User: What is the target?

Reply: It is a RING-type domain-containing protein from the European eel, Anguilla anguilla, possibly just one domain of it.

User: The target sequence is: MHTCSVCRNIMDQPVIAFCCLGIVGCKVCVQNQLQSSNECMKCQRPCSSQSIFEASDLQDRLRLIRQEIQEKF

The starting nanobody, numbered sequentially like the target, is: QVQLQESGGGLVQAGGSLRLSCAASGSTSGIIATGWYRQAPGKLRELVAAITSGGSTEYADSVKGRFTISRDNAKNTVYLQMNSLKAEDTAVYYCNALDYAGFRESHYWGQGTQVTVSS

Where is the site?

Reply: It spans the target's N-terminus, strand residues including I16, L21, I23 and F53, loop residues F18 and K42, and a helical stretch from S56 to I65. All structures and binding outcomes here are computed, not measured.

User: Binder E58 in CDR2 touches target F18 and F53, while Y100 in CDR3 touches I23 and L58 and hydrogen-bonds to M1's backbone. Does E58→M + Y100→N leave affinity intact?

Reply: Predicted affinity actually increases, making this the baseline. M58 adds target S51 and I52, while N100 trades the M1 bond for a backbone hydrogen bond to R61. Methionine plausibly suits the aromatic patch better than a charge, though neither substitution is isolated.

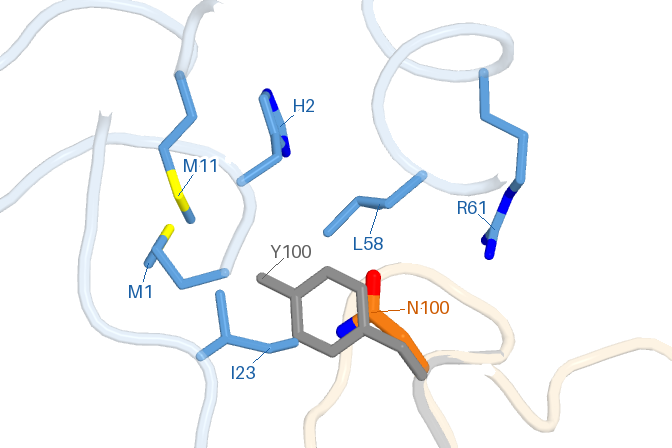
Y100→N near target M1, I23, L58 and R61, with the old side chain gray, the new one orange and target residues blue. These views use one predicted model apiece and draw its polar contacts as dashes; a bond that most other predictions lack is treated as absent in the text.

User: In CDR1, G35 grazes target L21. CDR3's F103 contacts H2, L58, R61, L62 and I65, and bonds backbone-to-backbone with M1. Is G35→D + F103→L favourable or unfavourable?

Reply: Strongly unfavourable, in the prediction. L103 loses target M1 and L58, and D35 presses against L21. Burying a carboxylate beside leucine may be costly.

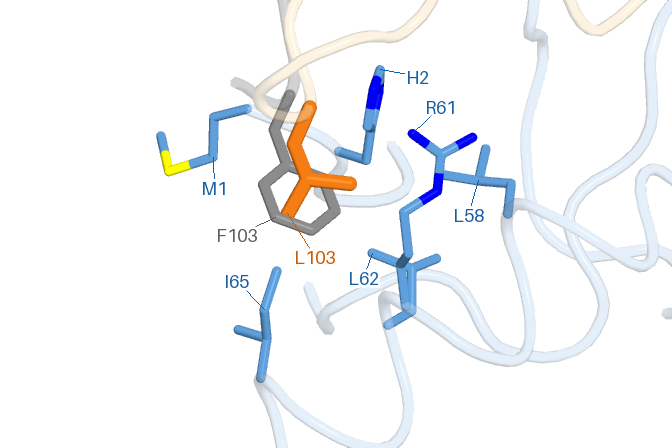
F103→L beside target M1, H2, L58, R61, L62 and I65.

User: CDR1's A33 skims target I16 and L21, and CDR3's G102 skims R61. Does A33→E + G102→D lose affinity?

Reply: Yes, predicted affinity falls sharply. The binder cannot be placed reliably, so contacts offer no explanation. Glutamate beside hydrophobic residues is one suspect.

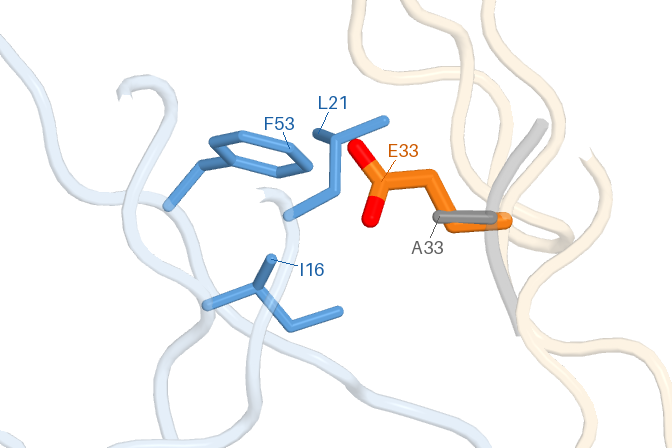
A33→E near target I16, L21 and F53.

User: What would you anticipate from F103→Y, at the ring lying between the target's N-terminus and helix?

Reply: Essentially no predicted change, so the baseline stays. Y103 keeps target H2, R61 and I65 but loses M1, L58 and L62. A new backbone bond from binder S29 to R61 may compensate.

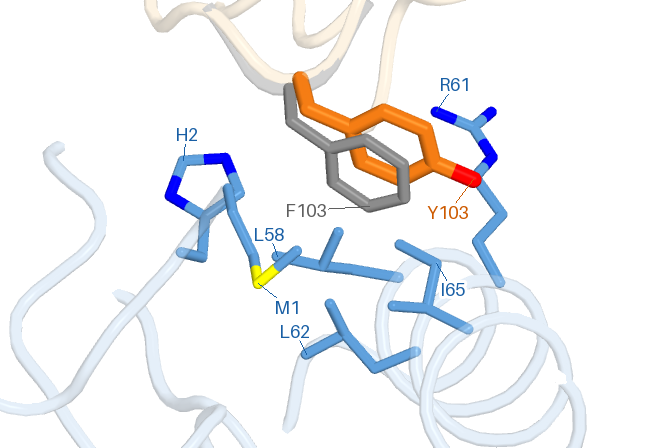
F103→Y beside target M1, H2, L58, R61, L62 and I65.

User: Binder M58 touches target F18, S51, I52 and F53. True or false: M58→F would favour binding.

Reply: False; it is predicted to weaken binding. F58 keeps only the target's aromatics, and binder T52 loses F53. A rigid ring probably follows this surface less well than methionine.

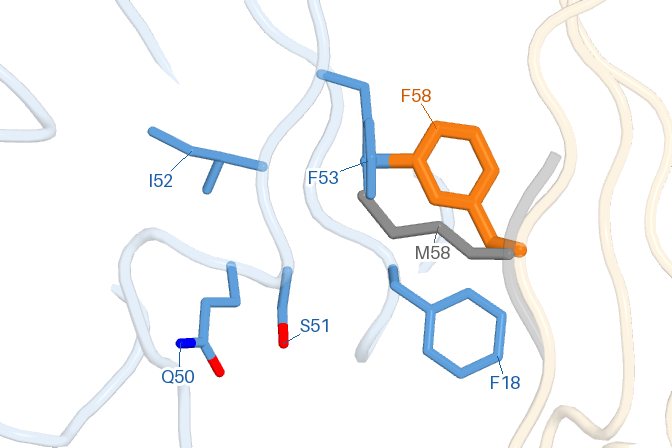
M58→F near target F18, S51, I52 and F53.

User: Binder N100 touches target I23, L58 and R61, and F103 spans the N-terminus and helix. Does N100→F + F103→L leave affinity intact?

Reply: Yes, predicted affinity holds, and the baseline stands. F100 adds target H2, while L103 retains only H2 and I65. Leucine is tolerable here, which casts suspicion on G35→D earlier, unless F100 compensates.

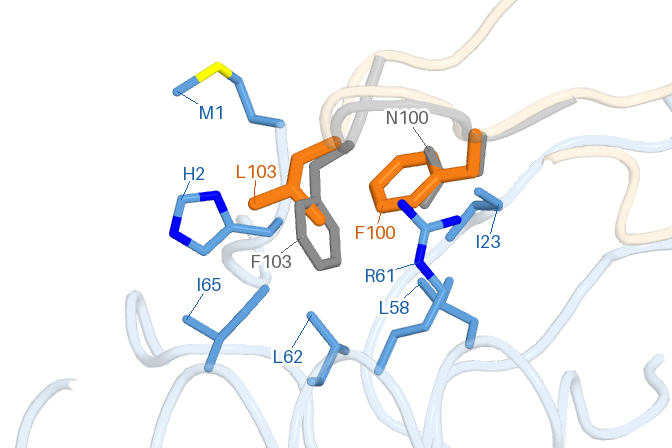
N100→F + F103→L near target H2, I23, L58, R61 and I65.

User: CDR3's L98 rests against target I16 and L21, with F103 still against the helix. Is L98→R + F103→L favourable or unfavourable?

Reply: Very unfavourable by prediction, with no dependable binding arrangement. Since L103 can be tolerated, arginine's charge on a hydrophobic patch is the likelier cause.

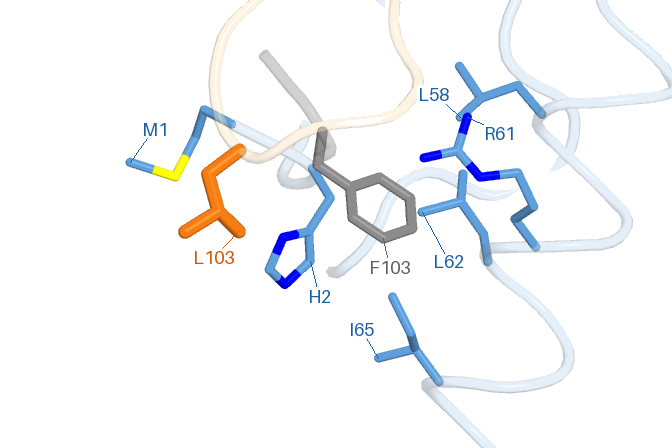
F103→L, laid onto the earlier design's pose, near target M1, H2, L58, R61, L62 and I65.

User: CDR1's G30 makes no lasting target contact. Does G30→F lose affinity?

Reply: No, it gains predicted affinity and becomes the baseline. F30 lies against target R61, perhaps because aromatic rings pair well with arginine. Binder E105 also gains a hydrogen bond to I23's backbone.

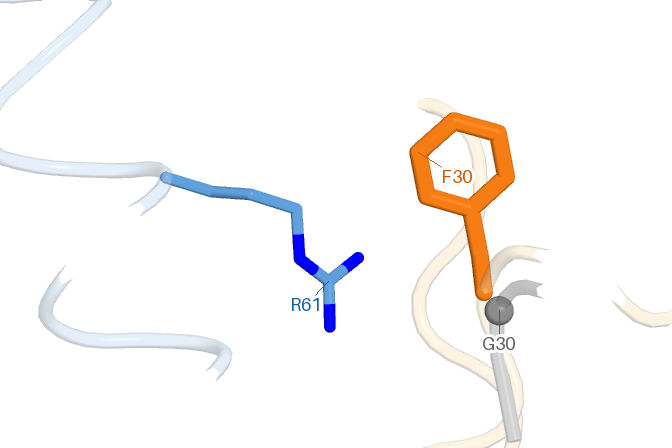
G30→F beside target R61.

User: CDR2's G54 brushes target S56, and L98 touches I16 and L21. What would you anticipate from G54→A + L98→M?

Reply: Little predicted change, so neither is kept. A54 stays peripheral, while M98 exchanges target L21 for G22 and I23. Another long hydrophobic side chain apparently serves.

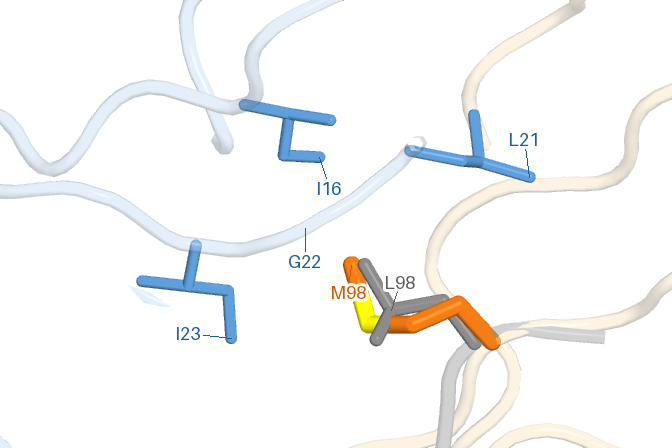
L98→M near target I16, L21, G22 and I23.

User: CDR1's T34 hardly reaches target L21, and F103 contacts the helix and now hydrogen-bonds to H2. True or false: T34→R + F103→W would favour binding.

Reply: False; predicted binding is unaffected, and the baseline remains. R34 stays marginal, and W103 covers the same residues, bonding to M1's backbone instead. Extra bulk seems to add little.

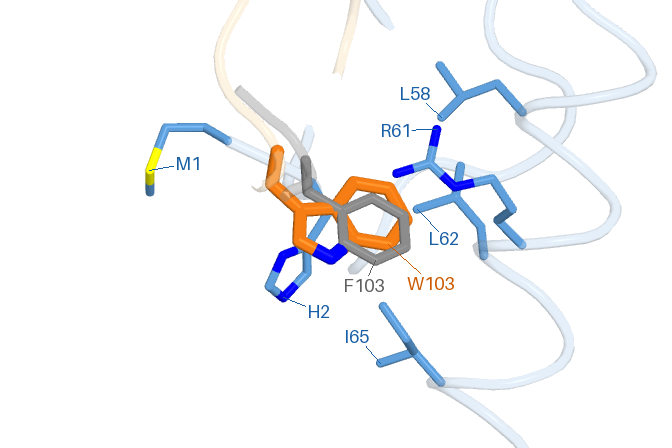
F103→W beside target M1, H2, L58, R61, L62 and I65.

User: In CDR3, E105 forms a salt bridge with target K42 and bonds to I23's backbone, while H107 touches L21 and bonds to its backbone. Does E105→Y + H107→M leave affinity intact?

Reply: No, predicted affinity drops steeply, and no trustworthy complex emerges. Removing those polar anchors is a plausible reason, though their separate roles are unresolved.

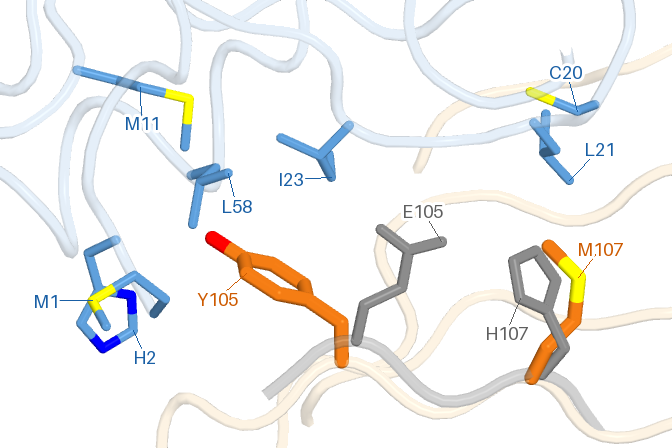
E105→Y + H107→M near target C20, L21 and I23.

User: Binder T34 and CDR2's Y59 only graze target L21 and F18, respectively. Is T34→F + Y59→I favourable or unfavourable?

Reply: Neither; the prediction looks neutral, so neither carries forward. Binder A60 picks up F18, but both new side chains remain marginal, probably explaining the indifference.

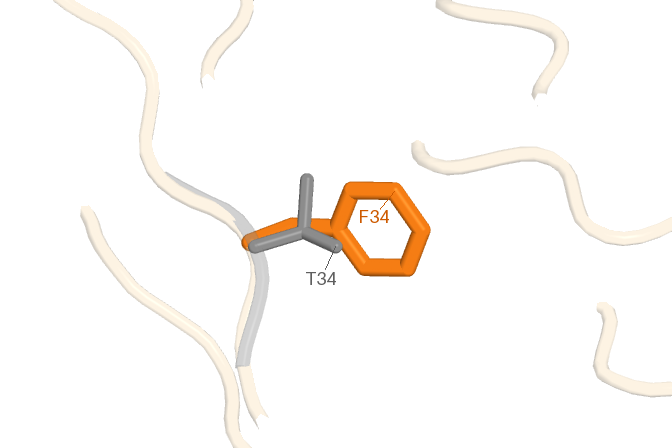
T34→F, with no target residue close enough to draw.

User: CDR1's I32 sits against target I16 and I23. Does I32→Y lose affinity?

Reply: No, predicted affinity rises, giving a new baseline. Y32 reaches target D57 and L58 and hydrogen-bonds to R61, while binder L98 and N100 pick up I23. Tyrosine's length and hydroxyl seem to suit the helix.

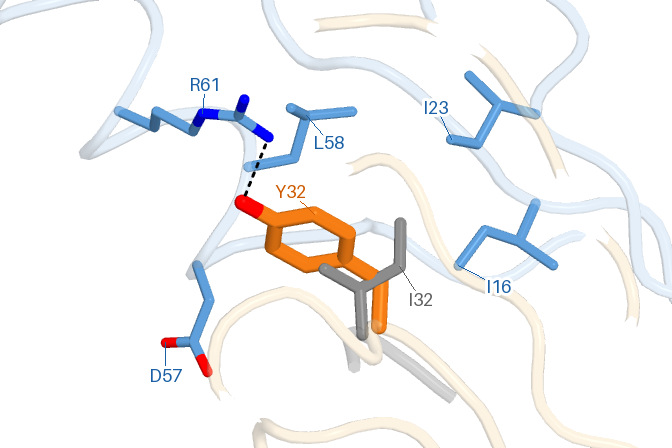
I32→Y among target I16, I23, D57, L58 and R61.

User: Binder L98 now touches target I16, L21 and I23. What would you anticipate from L98→V?

Reply: A large predicted decline. V98 reaches only L21, and binder Y32 leaves the helix for I16, L21 and I23. Valine seems too short, leaving a gap that draws tyrosine away.

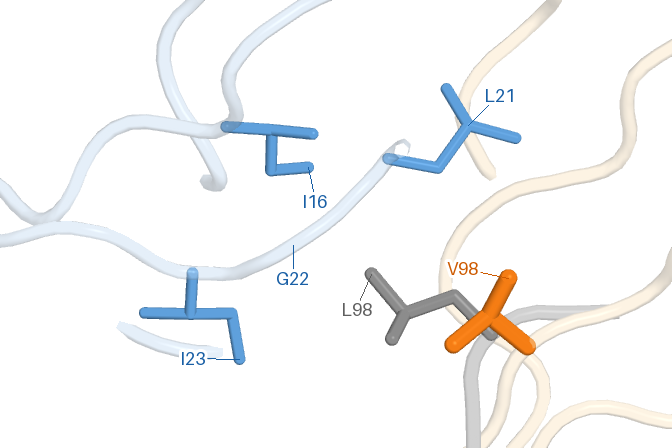
L98→V near target I16, L21, G22 and I23.

User: CDR2's T52 touches target F53. True or false: T52→Y would favour binding.

Reply: False; predicted binding weakens. Y52 adds target I16, but binder S53 loses its hydrogen bond to D57 and M58 loses I52. The ring may displace its neighbours.

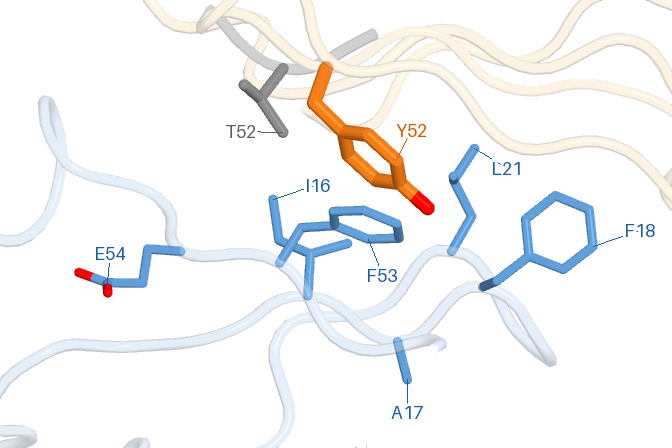
T52→Y near target I16, F18 and F53.

User: CDR2's A50 nestles against target F18 and F53. Does A50→I leave affinity intact?

Reply: No, predicted affinity drops greatly. I50 adds target L21, but binder M58 loses I52 and F103 loses its M1 backbone bond. The space is probably too tight for isoleucine.

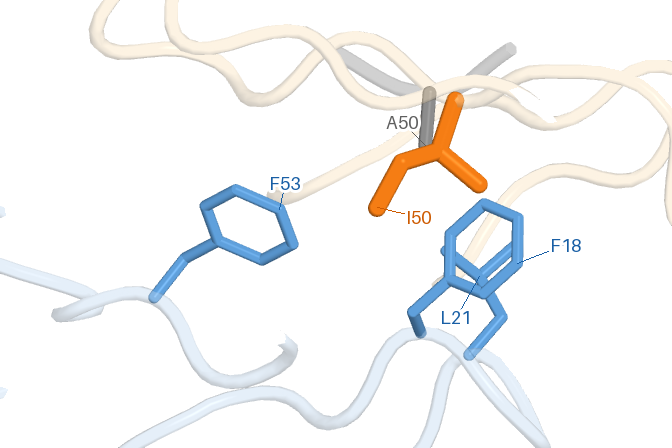
A50→I beside target F18, L21 and F53.

User: Which design is best overall?

Reply: The one carrying G30→F + I32→Y + E58→M + Y100→N, predicted to bind far better than the start, with a confidently modelled interface.

Its sequence is: QVQLQESGGGLVQAGGSLRLSCAASGSTSFIYATGWYRQAPGKLRELVAAITSGGSTMYADSVKGRFTISRDNAKNTVYLQMNSLKAEDTAVYYCNALDNAGFRESHYWGQGTQVTVSS

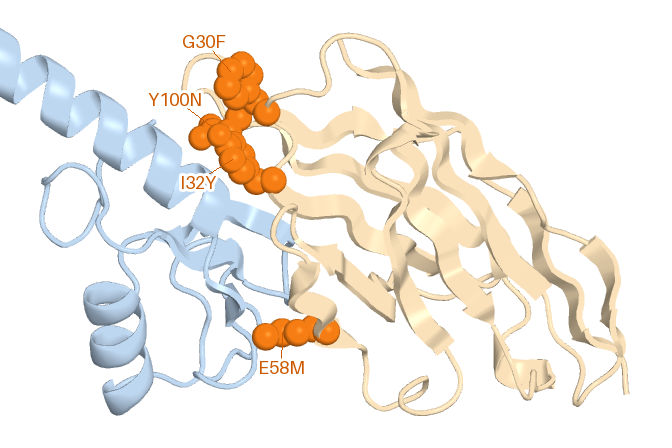
The final complex, target pale blue and binder pale orange, with side chains changed from the start as orange spheres.

User: What does this target want from a binder?

Reply: The predictions favour aromatics at binder 30 and 32 facing target R61, with tyrosine at 32 supplying a hydrogen bond. The target's I16, L21 and I23 suit a long hydrophobic residue at binder 98, leucine or methionine. Its F18 and F53 suit small residues at binder 50 and 52 and flexible methionine at 58.

Binder 103 accepts several large hydrophobic or aromatic side chains against the helix, and N100 contributes a backbone bond. The predictions also favour retaining binder E105 and H107 as polar anchors, though these are only changed together. They disfavour valine at 98, isoleucine at 50, rings at 52 or 58 and, less certainly, charges at 33, 35 or 98 facing the target's hydrophobic strands.